A nanobody against a Kiloniella SmpA/OmlA domain lipoprotein

The nanobody covers a face of β-strands and adjoining loops on a Kiloniella lipoprotein SmpA/OmlA domain-containing protein, a surface that mixes aromatic and aliphatic side chains with polar and charged ones. Every structure and outcome here is computed, and none is measured at the bench.

Target sequence: MTRFKLLTQLLTVSGFLFLPINNIAFANPINPYPEKIKEALVKYNIDESKITSQKTIRDFRNKRRIFGYDTYIWFEDCKGYLQIVQHRFGRVDQIYTIGECKFPGIESF

Starting nanobody: EVQLVESGGGLVQPGGSLTLSCAASGFTVEDYFMAWYRQAPGKKRELVAGIPVYVGPFYMDSVKGRFTISRDNAKNSVYLQMNSLRAEDTAVYYCARLVLDPDRRKPELHWGQGTLVTVSS

Modelled complex:
Amino acid sequence: MTRFKLLTQLLTVSGFLFLPINNIAFANPINPYPEKIKEALVKYNIDESKITSQKTIRDFRNKRRIFGYDTYIWFEDCKGYLQIVQHRFGRVDQIYTIGECKFPGIESF
Amino acid sequence: EVQLVESGGGLVQPGGSLTLSCAASGFTVEDYFMAWYRQAPGKKRELVAGIPVYVGPFYMDSVKGRFTISRDNAKNSVYLQMNSLRAEDTAVYYCARLVLDPDRRKPELHWGQGTLVTVSS
């Protein structure tokens, strides 16, 4: 009885299900280095509160091994997206935008 | 070698439709981010629509709801269906491939020769 109530309180207090950050930082099992995404957003002063969606895809050049990870980030206040390209060991190798999303210090295509 | 050949441009009346084609050789379009750009006289080349490798297509606001980008992997081709054309859509349209350098230092855009679309009454 008491342990069930404690578990229920922990689940409700955790708040992971309420935060979009859970989809960015913790709920992306494909990207083993999500902290490198956060570091890049901070480095370029990108306002995370504007993020509407984020998706990471494994990048296979020849379909036999992972060459890296491609993370796509969409924002509520511009059309297009931010793309962050990571080496298979997590290092951010490239960052650029596509479309009308523009950030200082980031090349746009 | 890598080649992109656009076709399907021409003269069309406002409100008309056109389908642009991009035939690719030397690579598989399925494996790359493909896009359409356009350049109007006296203006910078601008993105119109893109079809990334692993996510769905996207469109600039100026064409959303009127243009559709698609990929035909069997024909190794990319298309731009343009409906409800307006005078401001007059431009040279370019098929583009975004290439991510294997060393991941800098992305490159590779262009075709372009196809002219003129929307005129």

Numbering is sequential along each chain, with no antibody scheme. Each step edits the baseline, the best design so far, and its edits are kept only if they improve on it.

1. The Val55Tyr and Leu109Phe variant looks like a worse binder than the baseline in the prediction. Val55 in CDR2 rests against target Lys55 and Tyr72, and Leu109 in CDR3 against target Phe109. The larger rings may crowd these sites, but the variant cannot be placed reliably, and neither edit can be blamed alone.

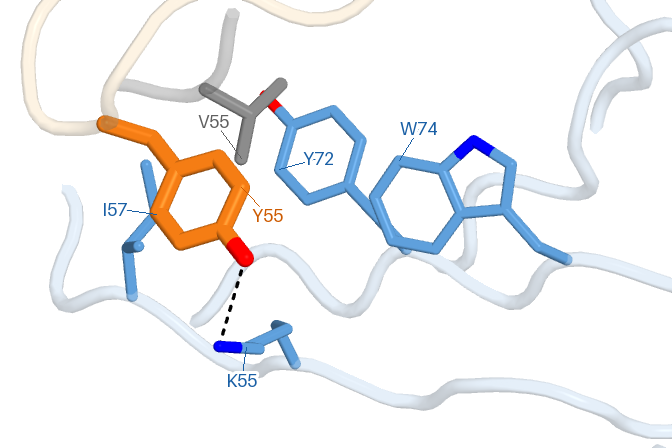
Val55Tyr, with the old side chain gray, the new one orange, and target Lys55, Ile57, Tyr72 and Trp74 blue. Throughout, dashed lines are the polar contacts of just the one model drawn; only those that persist from model to model count as bonds in the text.

2. The Pro102Arg variant should, by prediction, bind about as well as the baseline. The CDR3 proline only grazes target Arg61, whereas arginine forms a salt bridge with target Asp59 and lies against Phe67. Binder Tyr37 meanwhile loses target Phe109, which may offset the gain.

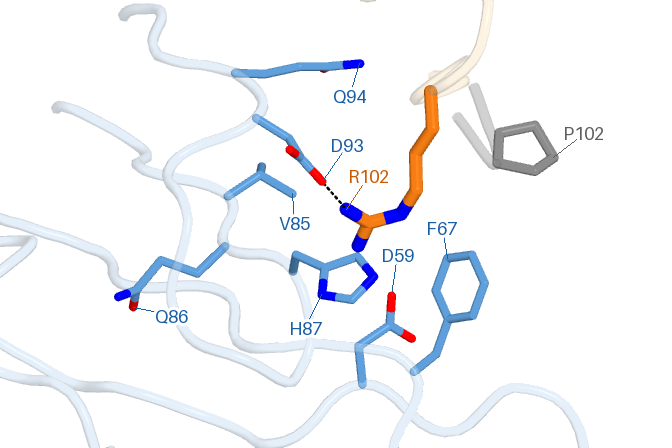
Pro102Arg, with target residues including Asp59 and Phe67.

3. Introducing Leu98Ile and Pro107Gln is predicted to lower binding. Both original CDR3 residues sit against target Tyr96 and Phe109. No dependable pose emerges, but a differently branched side chain, or a polar amide replacing a rigid ring, could fit those aromatics less well.

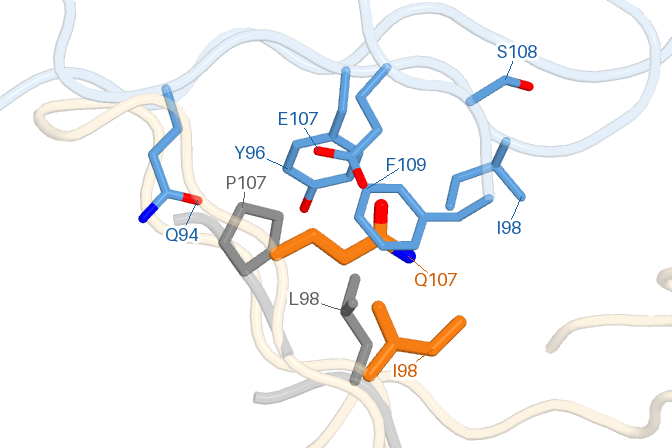
Leu98Ile and Pro107Gln laid onto the baseline pose, near target Tyr96, Ile98 and Phe109.

4. Pro52Ala with Asp101Phe leaves the predicted hold on the target about as it was. In the baseline, CDR2 Pro52 meets target Tyr81, and CDR3 Asp101 just reaches target Gln94. The variant's placement is uncertain, so contacts cannot explain the tie.

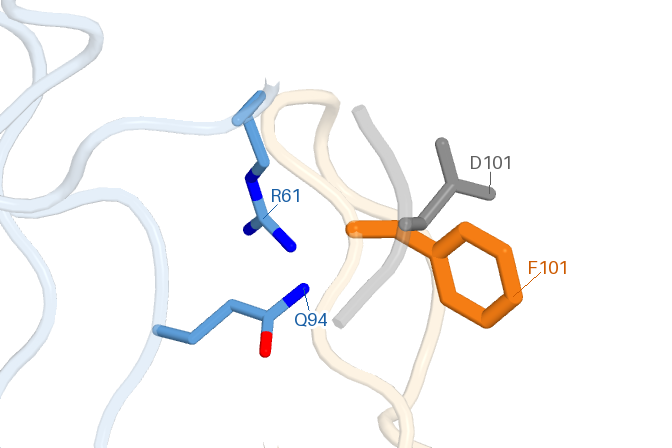
Asp101Phe, with target Arg61 and Gln94.

5. With Tyr54Glu, Arg104Tyr and Pro107Ser in place, the modelled binder appears to underperform the baseline. Originally, CDR2 Tyr54 leans on target Ile57, while in CDR3 Arg104 makes a backbone hydrogen bond to target Gln94 and Pro107 meets target Tyr96 and Phe109. Lost nonpolar packing is a plausible cause, though there is no reliable pose to confirm it.

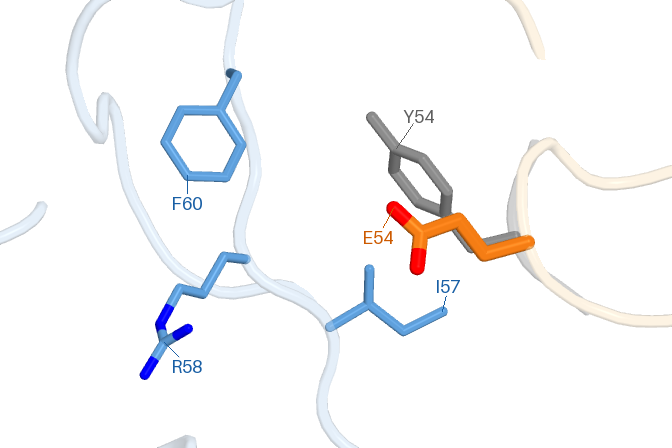
Tyr54Glu laid onto the baseline pose, near target Ile57, Arg58 and Phe60.

6. The Leu100Ile variant looks neither better nor worse than the baseline in predicted binding. This CDR3 side chain keeps its contact with target Tyr96 and adds Val85, so either branching pattern seems acceptable here.

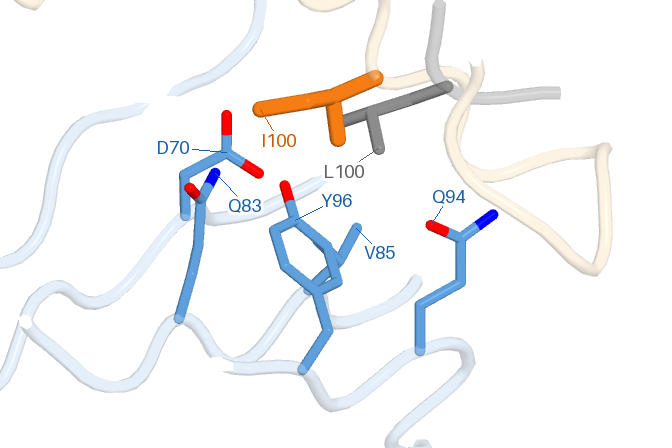
Leu100Ile, with target residues including Val85 and Tyr96.

7. The Lys106Ser variant is expected to bind about as well as the baseline. The CDR3 lysine skims target Gln94 and Glu107, and serine's hydroxyl hydrogen-bonds to that glutamate. Binder Leu47 loses target Ile98, however, and a hydrogen bond competing with water may be worth little.

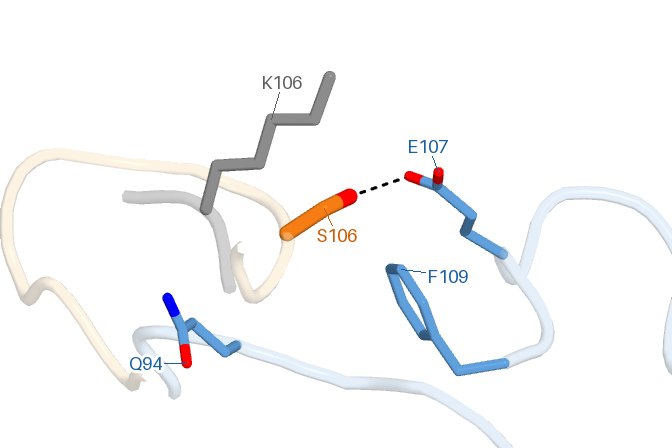
Lys106Ser, with target Gln94, Glu107 and Phe109.

8. Introducing Phe58Met and Arg105His is predicted to leave binding intact. In CDR2, the flexible, nonpolar methionine takes over phenylalanine's contacts with target Tyr81 and Ile98. In CDR3, histidine brushes target Asp93 and Gln94 as lightly as arginine does. Binder Leu47 again parts from target Ile98, at no evident net cost.

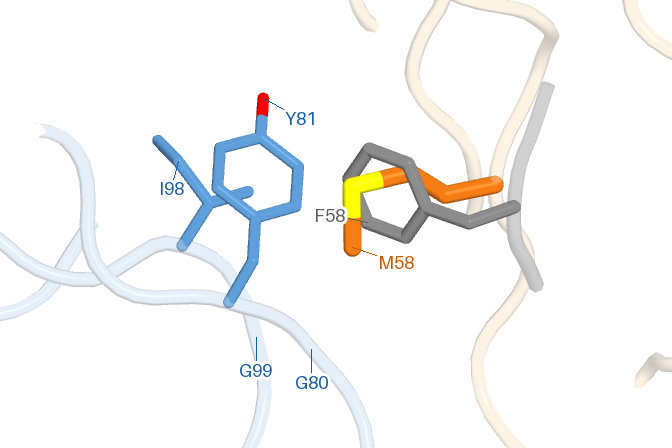
Phe58Met, with target Gly80, Tyr81, Ile98 and Gly99.

9. Pro52Ile, Leu98Ala and Lys106His together leave the predicted hold looser. In the baseline, Pro52 contacts target Tyr81, Leu98 spans target Tyr96 and Phe109, and Lys106 is marginal. Alanine may be too short to cover the two rings, but the pose is unresolved and the edits cannot be separated.

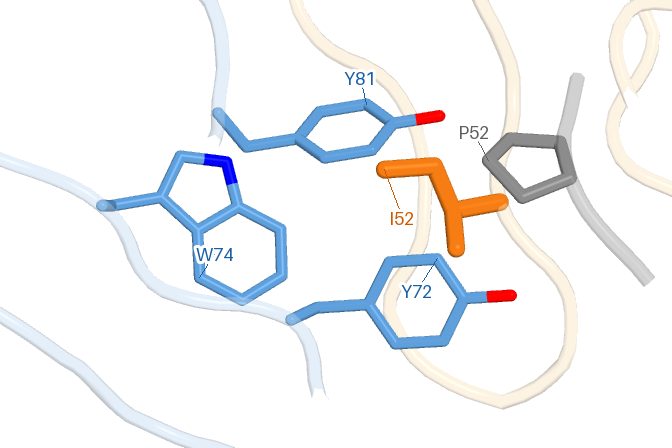
Pro52Ile, with target Tyr72, Trp74 and Tyr81.

10. With Phe33His and Leu100Pro in place, the binder is predicted to outbind the baseline, and both edits are carried forward. Histidine in CDR1 keeps phenylalanine's contact with target Ile98, while proline gives up leucine's steady contact with target Tyr96. Elsewhere, binder Pro52 gains target Ile98, and binder Tyr54 gains target Tyr72 and Tyr81. Binder Tyr37, Leu47 and Val55 lose target Phe109, Ile98 and Tyr72, respectively. The edited sites do not explain the improvement, which may come from CDR2 resettling.

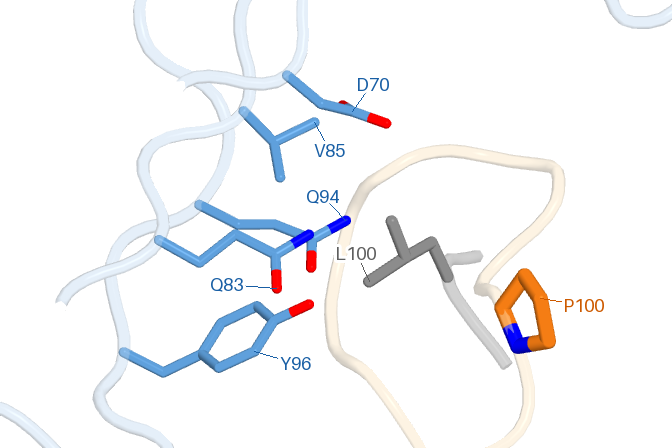
Leu100Pro, with target residues including Gln83, Gln94 and Tyr96.

11. The Val53Tyr, Phe58Ser and Asp101Gln variant is computed to be a worse binder than the new baseline. CDR2 Val53 and CDR3 Asp101 hardly reach the target, but Phe58 now lies along target Gly99 and Glu100. Serine would offer much less packing surface there, a tentative explanation given three edits and no trustworthy pose.

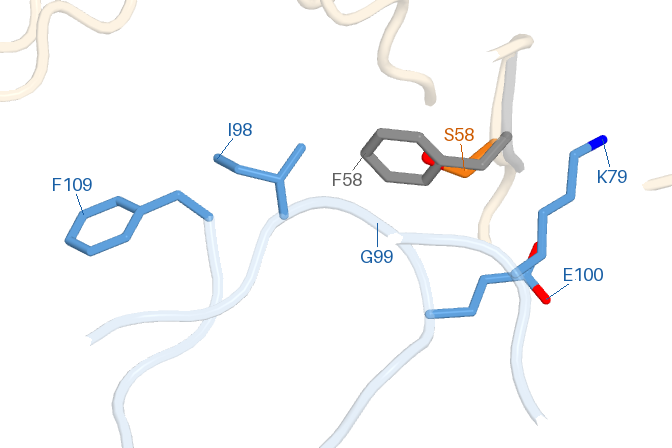
Phe58Ser laid onto the baseline pose, near target Ile98, Gly99 and Glu100.

12. The Glu108Tyr variant should, by prediction, bind more tightly, and it becomes the baseline. Neither side chain at this CDR3 position touches the target steadily, yet binder Leu98 gains target Ile98 and binder Pro107 gains target Gln94. The effect is probably indirect: exchanging a charge for a ring may help the loop settle against the strands.

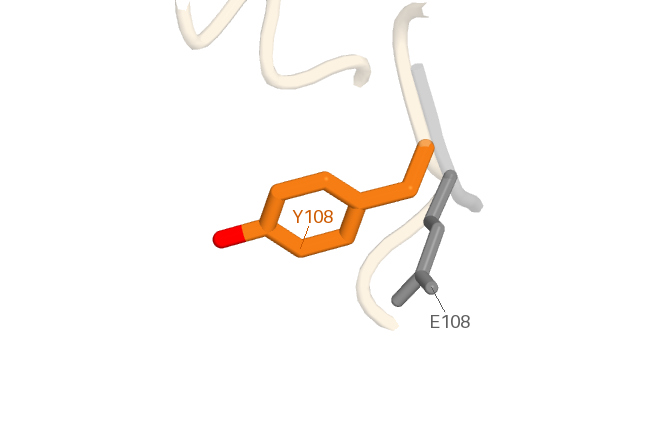
Glu108Tyr, with no target residue near enough to draw.

13. Introducing Arg105His is predicted to lower binding. The arginine only skims target Asp93 and Gln94, and the variant has no secure placement, so contacts say little. Attraction to that aspartate might matter, but the same edit is tolerated alongside Phe58Met in step 8, so its cost seems to depend on context.

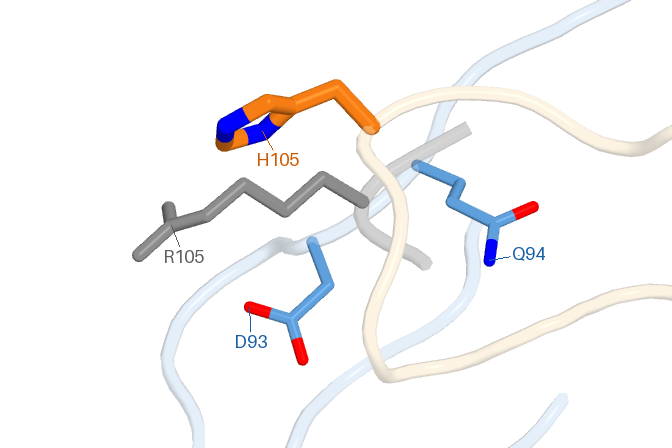
Arg105His, with target Asp93 and Gln94.

14. Phe58Leu, Pro100Leu and Arg105His leave the predicted hold looser than the baseline's. The binder shifts, and position 58 moves from target Gly99 and Glu100 to Gly80, Tyr81 and Ile98. Leu100 presses on target Gln94 and Tyr96, which proline only grazes, while His105 has no steady partner. Binder His33 gains a hydrogen bond to target Tyr81, binder Pro52 trades target Ile98 for Tyr81, and binder Tyr54 trades target Trp74 and Tyr81 for Ile57. Step 13 makes Arg105His a likely contributor to the loss.

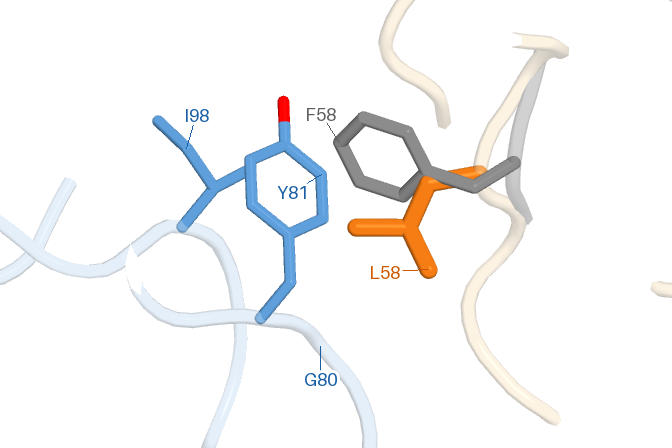
Phe58Leu, with the old binder laid onto the new pose, near target Gly80, Tyr81 and Ile98.

15. With Phe58His, Pro107Trp and Leu109Phe in place, the modelled binder appears to fall far below the baseline. Phe58 normally lies on target Gly99 and Glu100, Pro107 nests among target Gln94, Tyr96 and Phe109, and Leu109 shares that last ring. Two bulky aromatics could overfill the CDR3 site, although no convincing pose is available to show it.

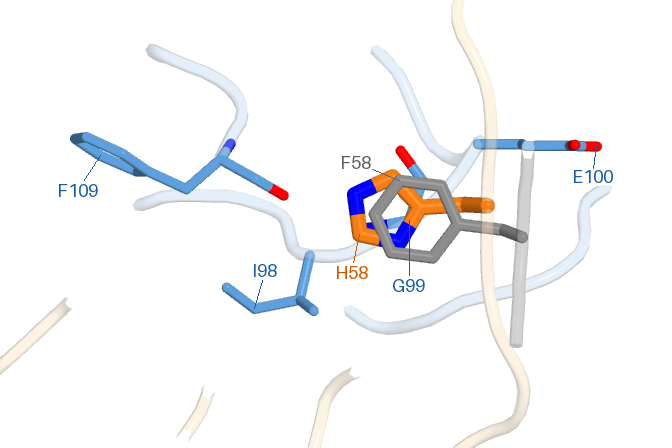
Phe58His, with target Ile98, Gly99, Glu100 and Phe109.

16. The His33Phe, Phe58Leu and Pro100Leu variant looks like a far better binder in the prediction, and becomes the baseline. The pose shifts, and position 58 leaves target Gly99 and Glu100 for Lys79, Gly80, Tyr81 and Ile98, a patch that seems to suit a branched hydrocarbon. Phe33 keeps target Ile98, and Leu100 regains firm contact with target Tyr96. Binder Asp31 gains packing and a backbone hydrogen bond with target Arg61, and binder Tyr37 recovers target Phe109. In exchange, binder Pro52 loses target Ile98, and binder Tyr54 loses target Trp74 and Tyr81. Step 14 has the same two leucines, so the difference lies in having Phe33, Arg105 or both.

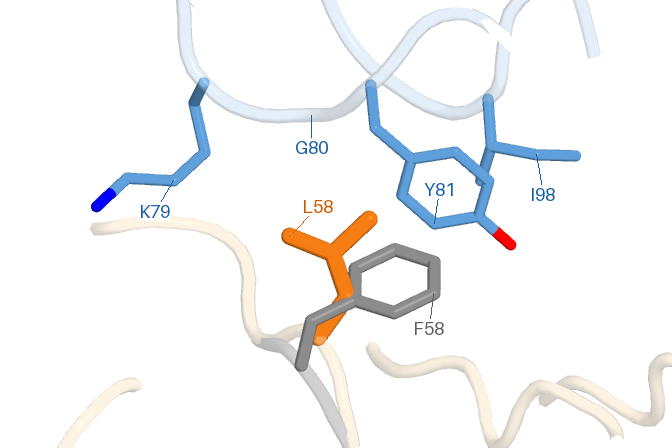
Phe58Leu, with the old binder laid onto the new pose, near target Lys79, Gly80, Tyr81 and Ile98.

17. The Val53Lys, Val55Ser and Pro107Ser variant is expected to bind far less tightly than the baseline. Val53 rests on target Arg61, whereas lysine finds no steady contact, perhaps through charge repulsion. Val55 fits against target Tyr72 and Trp74, while serine merely brushes target Trp74 and Tyr81. Ser107 hydrogen-bonds to target Gln94 and keeps Phe109, but loses proline's packing on Tyr96. Binder Tyr54 also loses its hydrogen bonds to target Asp59 and the Phe60 backbone, and binder Asp61 nears the like charge of target Glu100. A new salt bridge from Arg105 to target Asp93 and a backbone hydrogen bond from Lys106 to target Gln94 apparently cannot compensate.

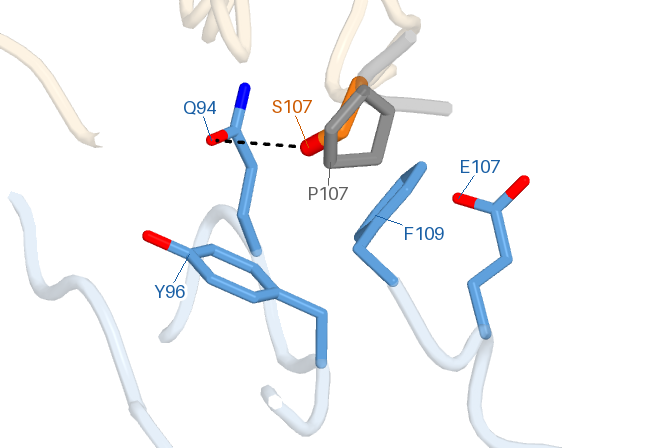
Pro107Ser, with target Gln94, Tyr96, Glu107 and Phe109.

The best design overall comes from step 16. It differs from the start only by Phe58Leu and Glu108Tyr, and is predicted to bind far better, with a confidently modelled interface.

Final nanobody: EVQLVESGGGLVQPGGSLTLSCAASGFTVEDYFMAWYRQAPGKKRELVAGIPVYVGPLYMDSVKGRFTISRDNAKNSVYLQMNSLRAEDTAVYYCARLVLDPDRRKPYLHWGQGTLVTVSS

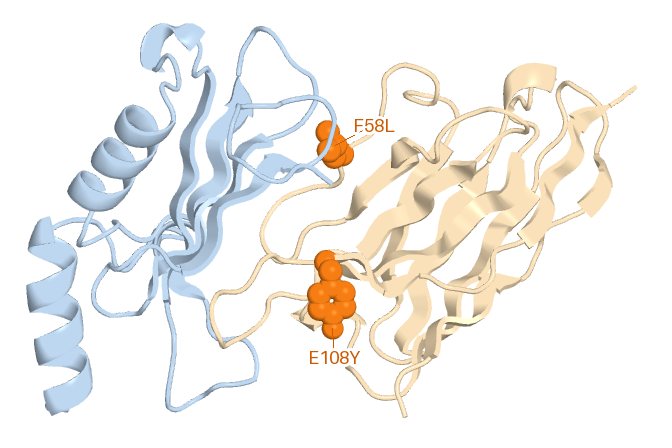
The final complex, with the target pale blue, the binder pale orange, and the Phe58Leu and Glu108Tyr side chains as orange spheres.

The predictions favor well-fitted nonpolar side chains over the target's aromatic patches. In CDR3, Leu98, Leu100, Pro107 and Leu109 together cover target Tyr96 and Phe109, with Tyr108 apparently helping indirectly. Binder Phe33, Pro52 and Leu58 cover the patch formed by target Tyr81 and Ile98, while binder Val55 meets target Tyr72 and Trp74. Binder Tyr54 supplies both a ring against target Ile57 and Tyr72 and hydrogen bonds to target Asp59 and Phe60. Around these lie backbone hydrogen bonds to target Arg61 and Gln94, and salt bridges from binder Asp61 and Lys106 to target Lys79 and Glu107, respectively.

The predictions also favor keeping binder Arg105. They disfavor variants that replace binder Val55, Leu98 or Pro107, or enlarge Leu109, although those edits appear only in combinations. Above all, they argue against giving up close packing for an extra hydrogen bond or salt bridge.